Student: How does an antibody grip a surface where lysines and arginines crowd around exposed hydrophobic side chains? That is the problem posed by this site on a bacterial type II toxin-antitoxin system toxin of the RelE/ParE family.

The target is: MKKKAIYYEDRRNRRPVEKFINGFELKIKAKVLARIEFLEGRWQELRRPYVDALQEGLYELRVIFSGNQIRVIYAYMFSDYIVLLHGIIKKTREVPQEDMLKAKNRMNDFQMRFREGRIKLPKIE

The starting antibody Fv is: VH: EVQLVESGGGLVQPGGSLRLSCAASGYTLSNYSINWVRQAPGKGLEWVGWIDTDDGETTYAADFKRRFTFSLDTSKSTAYLQMNSLRAEDTAVYYCAKGNDGGEIDRFVLHVWGQGTLVTVSS VL: DIQLTQSPSSLSASVGDRVTITCSASQDVYMDLNWYQQKPGKAPKVLIYFASFRLSGVPSRFSGSGSGTDFTLTISSLQPEDFATYYCQQYDGYNFTFGQGTKVEIK

Predicted complex (target, then binder):
């Protein structure tokens, strides 16, 4: 059973993870998108080392590209969706607390706005 | 079903040039890259490089980037490998290969291969 | 440049044997390693992608494992159609690299 990856949108309809990914050159962007596609199709099978659980329902998707340590923090939300919350280029062994807090706040914000009927989810085939 | 067919191989003298073609057939709805992979007789696979069918961006393995040039004719669904300054060690079967027309994963996994075309560089 | 080194370069085995082939990368490639099979006179075909995921239609006797720099392809019970050369392959975002190959022959 497949899930659909979607971008978190803030209250101004900005998509920070989409902007993060689009800031990479095409070959890096393609690799990140391929790993997201892999997650969509195989989410039930994936565990360490393919993905890693963080805390409080947050997960990280890891992408390595010529020494670059790219992380996309995500959560399973709204039954059939994977919400992409925050992207970082990891400079340390652990995800910084600032980035963890940002991802958590975005997850809570999206959940609240969904309950309020303010989020339009794309159709799943 | 997408098929790839290489052509243009043959006998050429050292220092010569040859252009290989990789014709794609079948209906294609998504992005892909065309990879060139060669195999000298009795040897292993060696990646030559790739060309992206969306923007024409190329990447060459270091040993080839001065002598080999990739190009596309998207109207004919054909990729080309121009080989110049050929050497005896360039004798190989040359394959073109691509992923399936599924998604971004398919850019990095070579599902579809041609039958190969033999290039012989000999005096 | 990432170098992939396979071991062994060749082996002889009988039908029913368990066969293990290794691939060592000179740098961390995380899970980005694929396995191909090539029979004489034929183009290669992919068996396993992202280290351990079999392509649809690949027999379950083929399995892949490993991450980082050390990877393994295992054939749990060798069949007559499995006598071939096997290659590992990685993609670092710019370059593809193949291992040198492992030839599996009939004993």
């Amino acid at each position: 059973m497949k899930k659909k990856a979607i971008y978190y949108e803030d209250r101004r309809n900005r998509r920070p993870v989409e902007k993060f990914i689009n800031g990479f050159e095409l070959k890096i962007k393609a690799k990140v998108l391929a790993r997201i596609e892999f997650l969509e199709g195989r989410w039930q099978e994936l565990r360490r080392p393919y993905v890693d659980a963080l805390q409080e329902g947050l997960y990280e998707l890891r992408v390595i590209f010529s020494g670059n340590q790219i992380r996309v923090i995500y959560a399973y939300m709204f039954s059939d969706y994977i919400v992409l919350l925050h992207g970082i280029i990891k400079k340390t062994r652990e995800v910084p607390q600032e980035d963890m807090l940002k991802a958590k706040n975005r997850m809570n914000d999206f959940q609240m706005r969904f309950r309020e009927g303010r989020i339009k989810l794309p159709k799943i085939e | 079903e997408v098929q790839l067919v290489e052509s243009g191989g043959g006998l050429v003298q050292p220092g010569g040039s040859l252009r290989l073609s990789c014709a794609a057939s079948g209906y294609t709805l998504s992005n892909y890259s065309i990879n060139w992979v060669r195999q000298a007789p009795g040897k292993g696979l060696e990646w030559v490089g790739w060309i992206d069918t969306d923007d024409g961006e190329t990447t060459y393995a270091a040993d080839f980037k001065r002598r080999f040039t990739f190009s596309l004719d998207t109207s004919k669904s054909t990729a080309y490998l121009q080989m110049n300054s050929l050497r005896a060690e360039d004798t190989a079967v040359y394959y073109c290969a691509k992923g399936n027309d599924g998604g971004e994963i398919d850019r990095f996994v070579l599902h579809v291969w041609g039958q190969g075309t033999l290039v012989t560089v000999s005096s | 440049d990432i170098q992939l080194t396979q071991s062994p370069s060749s082996l002889s085995a009988s039908v029913g044997d368990r066969v293990t082939i290794t691939c060592s990368a000179s740098q961390d490639v995380y899970m980005d390693l694929n396995w191909y099979q090539q029979k004489p006179g034929k183009a290669p075909k992919v068996l396993i992608y992202f280290a351990s995921f079999r392509l649809s239609g690949v027999p379950s006797r083929f399995s892949g494992s490993g991450s980082g720099t050390d990877f393994t392809l295992t054939i749990s019970s060798l069949q007559p159609e499995d006598f071939a050369t096997y290659y590992c392959q990685q993609y670092d975002g710019y370059n593809f690299t193949f291992g040198q190959g492992t030839k599996v022959e009939i004993k």

Tutor: It has to cover the greasy patches while accommodating the charges beside them. Every structure and outcome here is computed, and none has been confirmed by experiment. H: and L: mark the antibody's heavy and light chains, each numbered sequentially; target residues have no prefix.

Student: The first round changes L:aspartate 32 to glutamate. In CDR-L1, the aspartate forms salt bridges with Lys31 and Arg35.

Tutor: It ranks worse, and the model cannot place the variant reliably. The charge is unchanged, so the extra length probably suits these helical partners poorly.

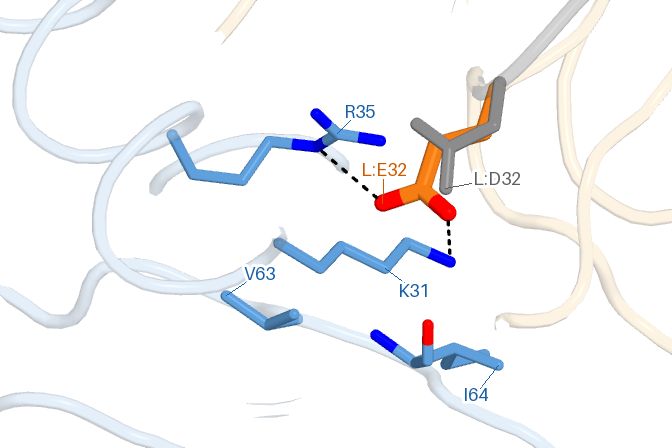
L:aspartate 32 to glutamate near Lys31 and Arg35, with the old side chain gray, the new one orange and target residues blue. Each close-up shows one of several predicted models, with close polar atoms joined by dashes; only those that persist from model to model count as bonds in the text.

Student: What about L:aspartate 92 to valine? This CDR-L3 residue only grazes Lys31, Phe65 and Ser66.

Tutor: That is a large predicted loss, with no dependable structure. A negative charge near Lys31 may matter more than such light contact suggests.

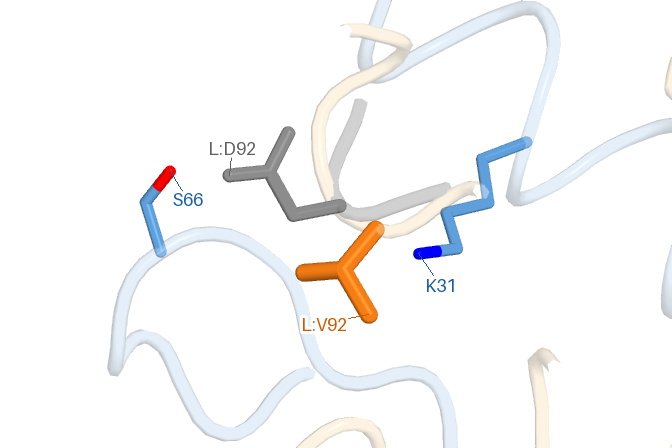
L:aspartate 92 to valine, with Lys31 and Ser66.

Student: In CDR-H2, H:Thr59 hydrogen-bonds to Lys27. What does H:threonine 59 to glutamine do?

Tutor: The variant is less likely to bind, by the model, and its placement is uncertain. Glutamine can also accept hydrogen bonds, but may be too long and flexible here.

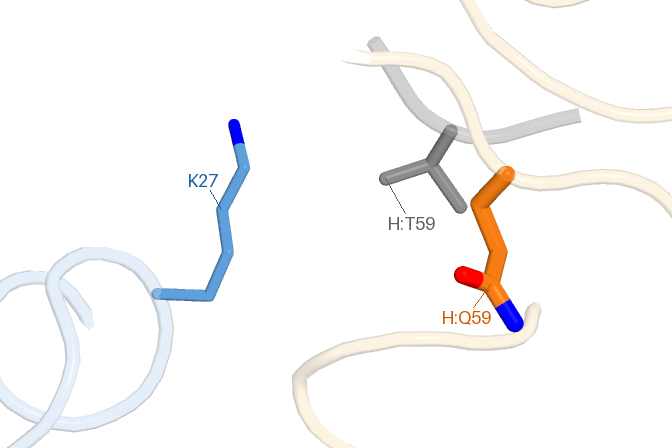
H:threonine 59 to glutamine, with Lys27.

Student: Next is L:tyrosine 49 to phenylalanine. This framework residue rests against Phe38 and hydrogen-bonds to Arg42.

Tutor: It is predicted to destabilize the complex. No trustworthy arrangement emerges, but losing the hydroxyl that reaches Arg42 is a plausible cause.

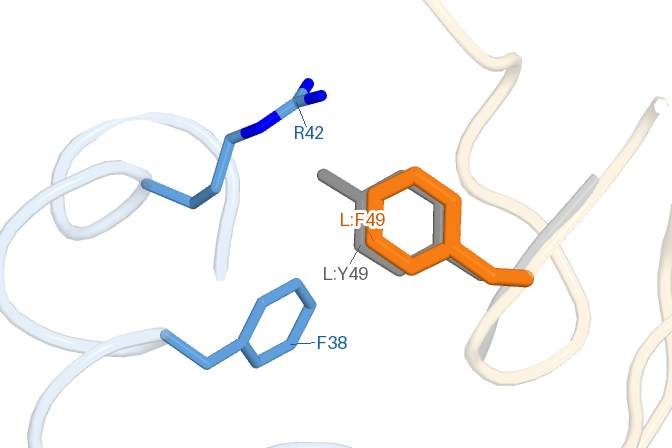
L:tyrosine 49 to phenylalanine, overlaid on the earlier design's pose, with Phe38 and Arg42.

Student: And L:glycine 93 to tryptophan, where CDR-L3 just brushes Lys27 and Lys31?

Tutor: A predicted loss, and the binding geometry is left unsettled. The loop may need glycine's small size or backbone freedom.

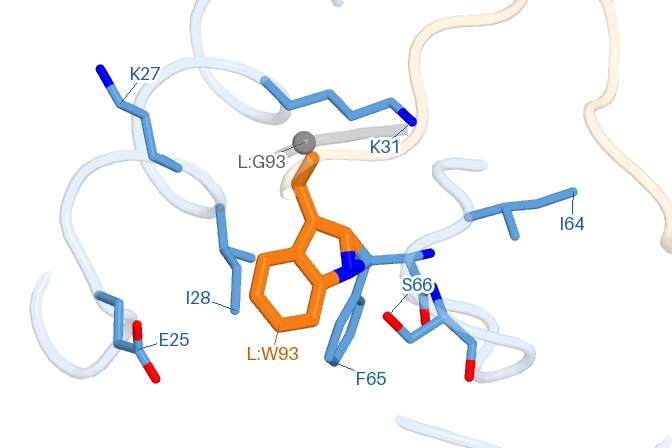
L:glycine 93 to tryptophan, with Lys27, Lys31 and Phe65.

Student: Its neighbor L:Tyr94 hydrogen-bonds to Glu25 and lies against both Glu25 and Phe65. How does L:tyrosine 94 to phenylalanine fare?

Tutor: It ranks far better and becomes the baseline. The ring keeps Phe65 and trades Glu25 for Lys27. Perhaps, without a hydroxyl to satisfy, it settles more easily against the lysine's hydrocarbon stem. Other contacts shift too: L:Phe50 gains Arg35 and Tyr50, while H:Glu104 leaves Leu33, Ala34 and Glu37 for Phe38.

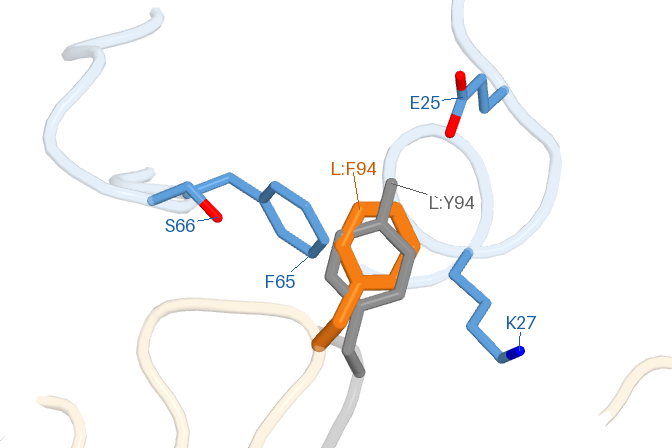
L:tyrosine 94 to phenylalanine, with Glu25, Lys27 and Phe65.

Student: Back in CDR-L1, the mutation is L:methionine 31 to valine. The methionine contacts Pro49 and Tyr50 in a target loop.

Tutor: This is predicted to bind more tightly, so it joins L:Phe94 in the baseline. Valine touches only Tyr50. L:Phe94 picks up Glu25, while L:Phe50 and L:Ser52 each lose an interaction with Tyr50. Those contacts don't explain the gain, though a less flexible side chain may cost less to hold in place.

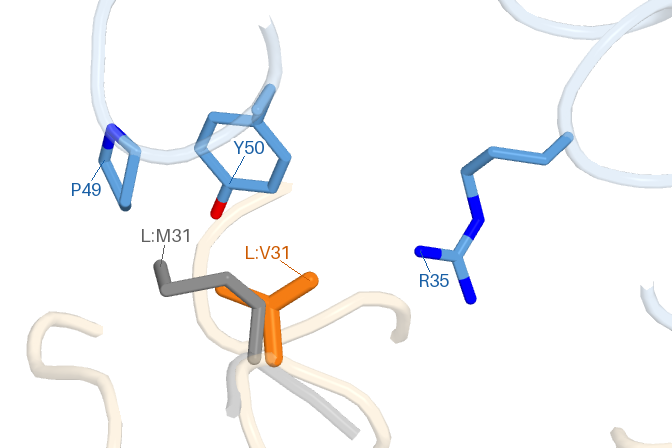
L:methionine 31 to valine, with Pro49 and Tyr50.

Student: What of L:glycine 93 to serine? The glycine now lightly touches Lys31 and Phe65.

Tutor: It ranks worse. Serine only skims Phe65 and Ser66, and L:Phe94 loses Glu25. Since both small and large replacements lose, I suspect the loop favors a conformation that comes easily to glycine.

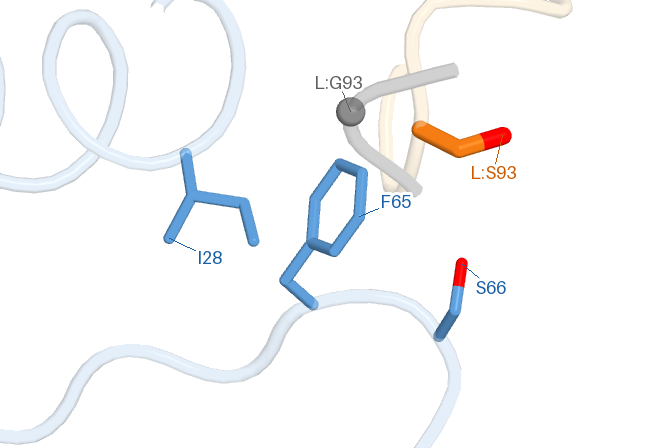
L:glycine 93 to serine, with Phe65 and Ser66.

Student: In CDR-H3, H:Ile105 now sits against Ala34. What follows from H:isoleucine 105 to valine?

Tutor: The ranking is essentially unchanged, and the baseline stays. Valine makes no consistent contact with the target, which suggests that touching Ala34 from here contributes little.

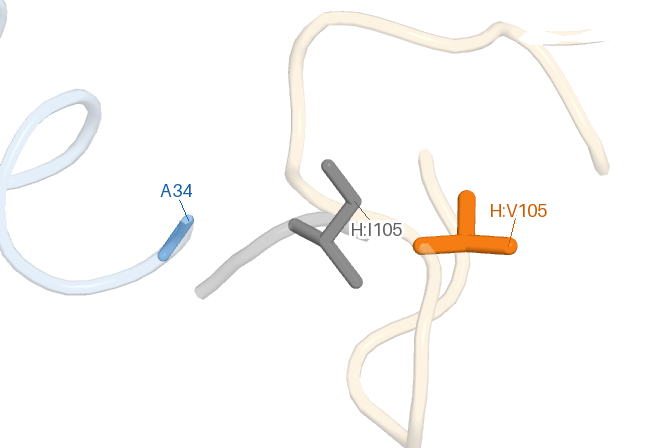
H:isoleucine 105 to valine, with Ala34.

Student: Then comes L:tyrosine 91 to leucine, in CDR-L3. The tyrosine leans on Lys31 and makes a backbone hydrogen bond with it.

Tutor: The prediction is about level, so tyrosine remains. Leucine hardly reaches Lys31 and L:Phe50 loses Arg35, but H:Phe108 gains Ala34. These changes may offset one another.

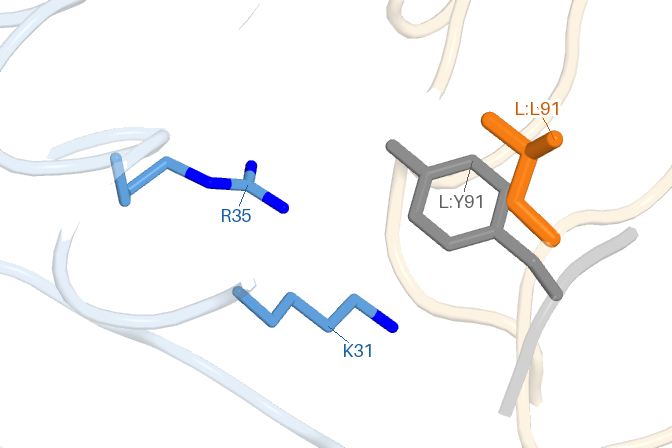
L:tyrosine 91 to leucine, with Lys31 and Arg35.

Student: In this baseline, L:Asp92 hydrogen-bonds to the backbone of Ser66. How about L:aspartate 92 to asparagine?

Tutor: The model rates it less likely to bind. Asparagine makes a backbone hydrogen bond with Lys31 and bonds to the Ile64 backbone. L:Tyr30 gains a bond to the Arg62 backbone, while L:Tyr91 stops leaning on Lys31. With the shape nearly preserved, the missing charge is a likely cause, and new hydrogen bonds don't compensate.

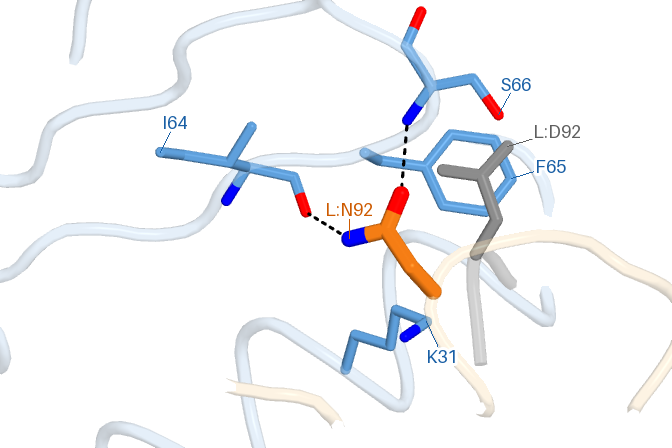
L:aspartate 92 to asparagine, with Lys31, Ile64 and Ser66.

Student: L:Tyr30, in CDR-L1, hydrogen-bonds to the backbones of Pro49 and Tyr50 and nestles against Pro49, Arg62 and Ile64. What happens with L:tyrosine 30 to glutamate?

Tutor: There is no clear predicted change, and it isn't carried forward. Glutamate keeps Ile64 and forms a salt bridge with Arg71, while L:Phe50 regains its packing against Tyr50. The charge pair may roughly repay what the tyrosine supplied.

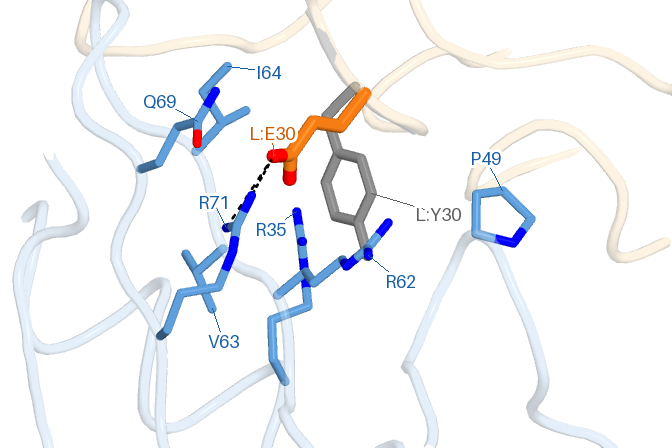
L:tyrosine 30 to glutamate, with Pro49, Arg62, Ile64 and Arg71.

Student: And L:aspartate 92 to isoleucine, again replacing the side chain that bonds to the Ser66 backbone?

Tutor: It is predicted to bind more weakly. Isoleucine meets Ile64 and makes a backbone-to-backbone hydrogen bond with Ser66, but L:Tyr91 no longer rests on Lys31. Valine, asparagine and isoleucine all lack the negative charge, which supports the inference that this basic neighborhood prefers it.

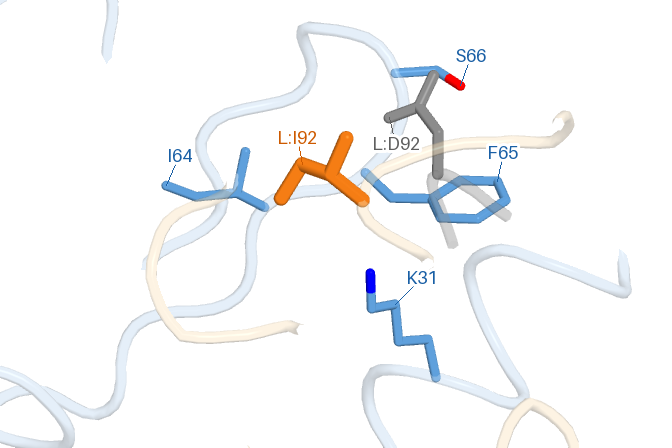
L:aspartate 92 to isoleucine, with Lys31, Ile64 and Ser66.

Student: In CDR-H3, H:Glu104 is back against Leu33 and Ala34 in the current baseline. What about H:glutamate 104 to glutamine?

Tutor: It ranks about the same, so glutamate stays. Glutamine keeps those contacts and adds Ala30 and a backbone hydrogen bond with Glu37. Apparently neither these additions nor removing the charge is worth much.

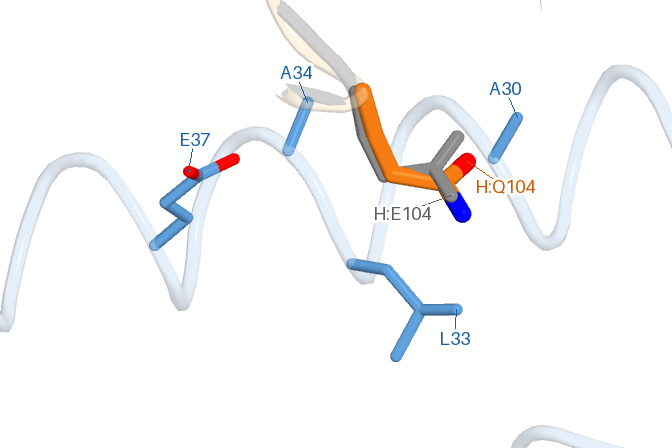
H:glutamate 104 to glutamine, with Ala30, Leu33, Ala34 and Glu37.

Student: And H:glutamate 104 to arginine, from those same contacts with Leu33 and Ala34?

Tutor: That is a predicted gain, and it enters the baseline. Arginine retains both and lies along Glu37, making a backbone hydrogen bond and a salt bridge with it. Glutamine also had a backbone bond there without benefit, so the positive charge pairing with Glu37 is the likelier reason.

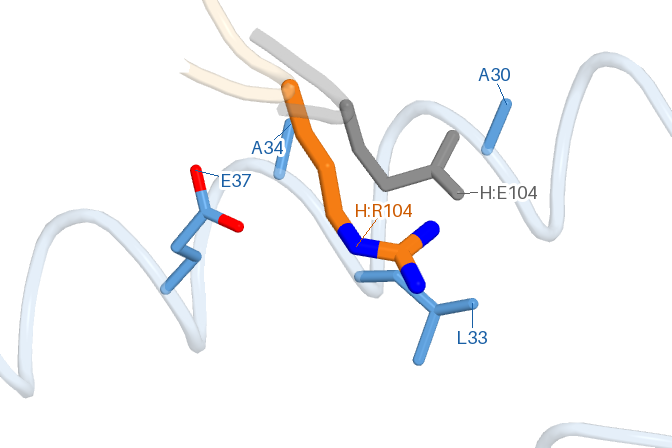
H:glutamate 104 to arginine, with Leu33, Ala34 and Glu37.

Student: Which design is best overall?

Tutor: The one combining L:tyrosine 94 to phenylalanine, L:methionine 31 to valine and H:glutamate 104 to arginine. It ranks far better than the start, and its interface is predicted with confidence.

Its sequence is: VH: EVQLVESGGGLVQPGGSLRLSCAASGYTLSNYSINWVRQAPGKGLEWVGWIDTDDGETTYAADFKRRFTFSLDTSKSTAYLQMNSLRAEDTAVYYCAKGNDGGRIDRFVLHVWGQGTLVTVSS VL: DIQLTQSPSSLSASVGDRVTITCSASQDVYVDLNWYQQKPGKAPKVLIYFASFRLSGVPSRFSGSGSGTDFTLTISSLQPEDFATYYCQQYDGFNFTFGQGTKVEIK

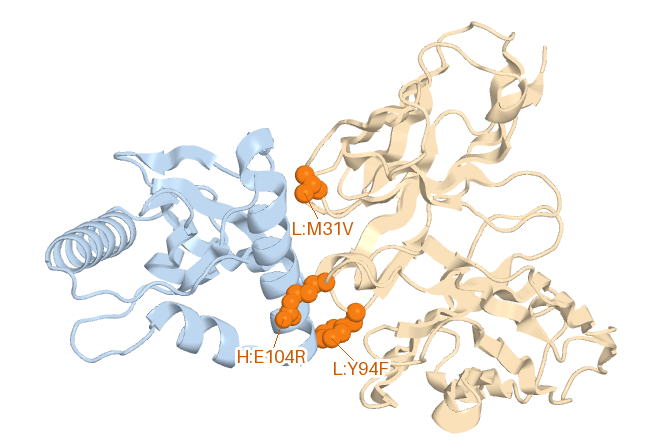
The whole final complex, with the target pale blue, the antibody pale orange and side chains that differ from the start as orange spheres.

Student: So what does this target want from a binder?

Tutor: The predictions favor charges matched to their immediate neighbors: aspartate at L:32 against Lys31, aspartate at L:92 near Lys31 and Ser66, and arginine at H:104 against Glu37. They favor phenylalanine at L:94 against Lys27 and Phe65, compact valine at L:31 beside Tyr50, and glycine at L:93. H:Thr59 and L:Tyr49 supply hydrogen bonds to Lys27 and Arg42. L:Phe50 and L:Phe53 cover Phe38 and Tyr50, though no round tests them.

L:30, L:91 and H:105 tolerate the replacements tried. The predictions argue against lengthening L:32 or H:59, neutralizing L:92, adding a side chain at L:93, or removing the hydroxyl at L:49, even though the same removal is favored at L:94.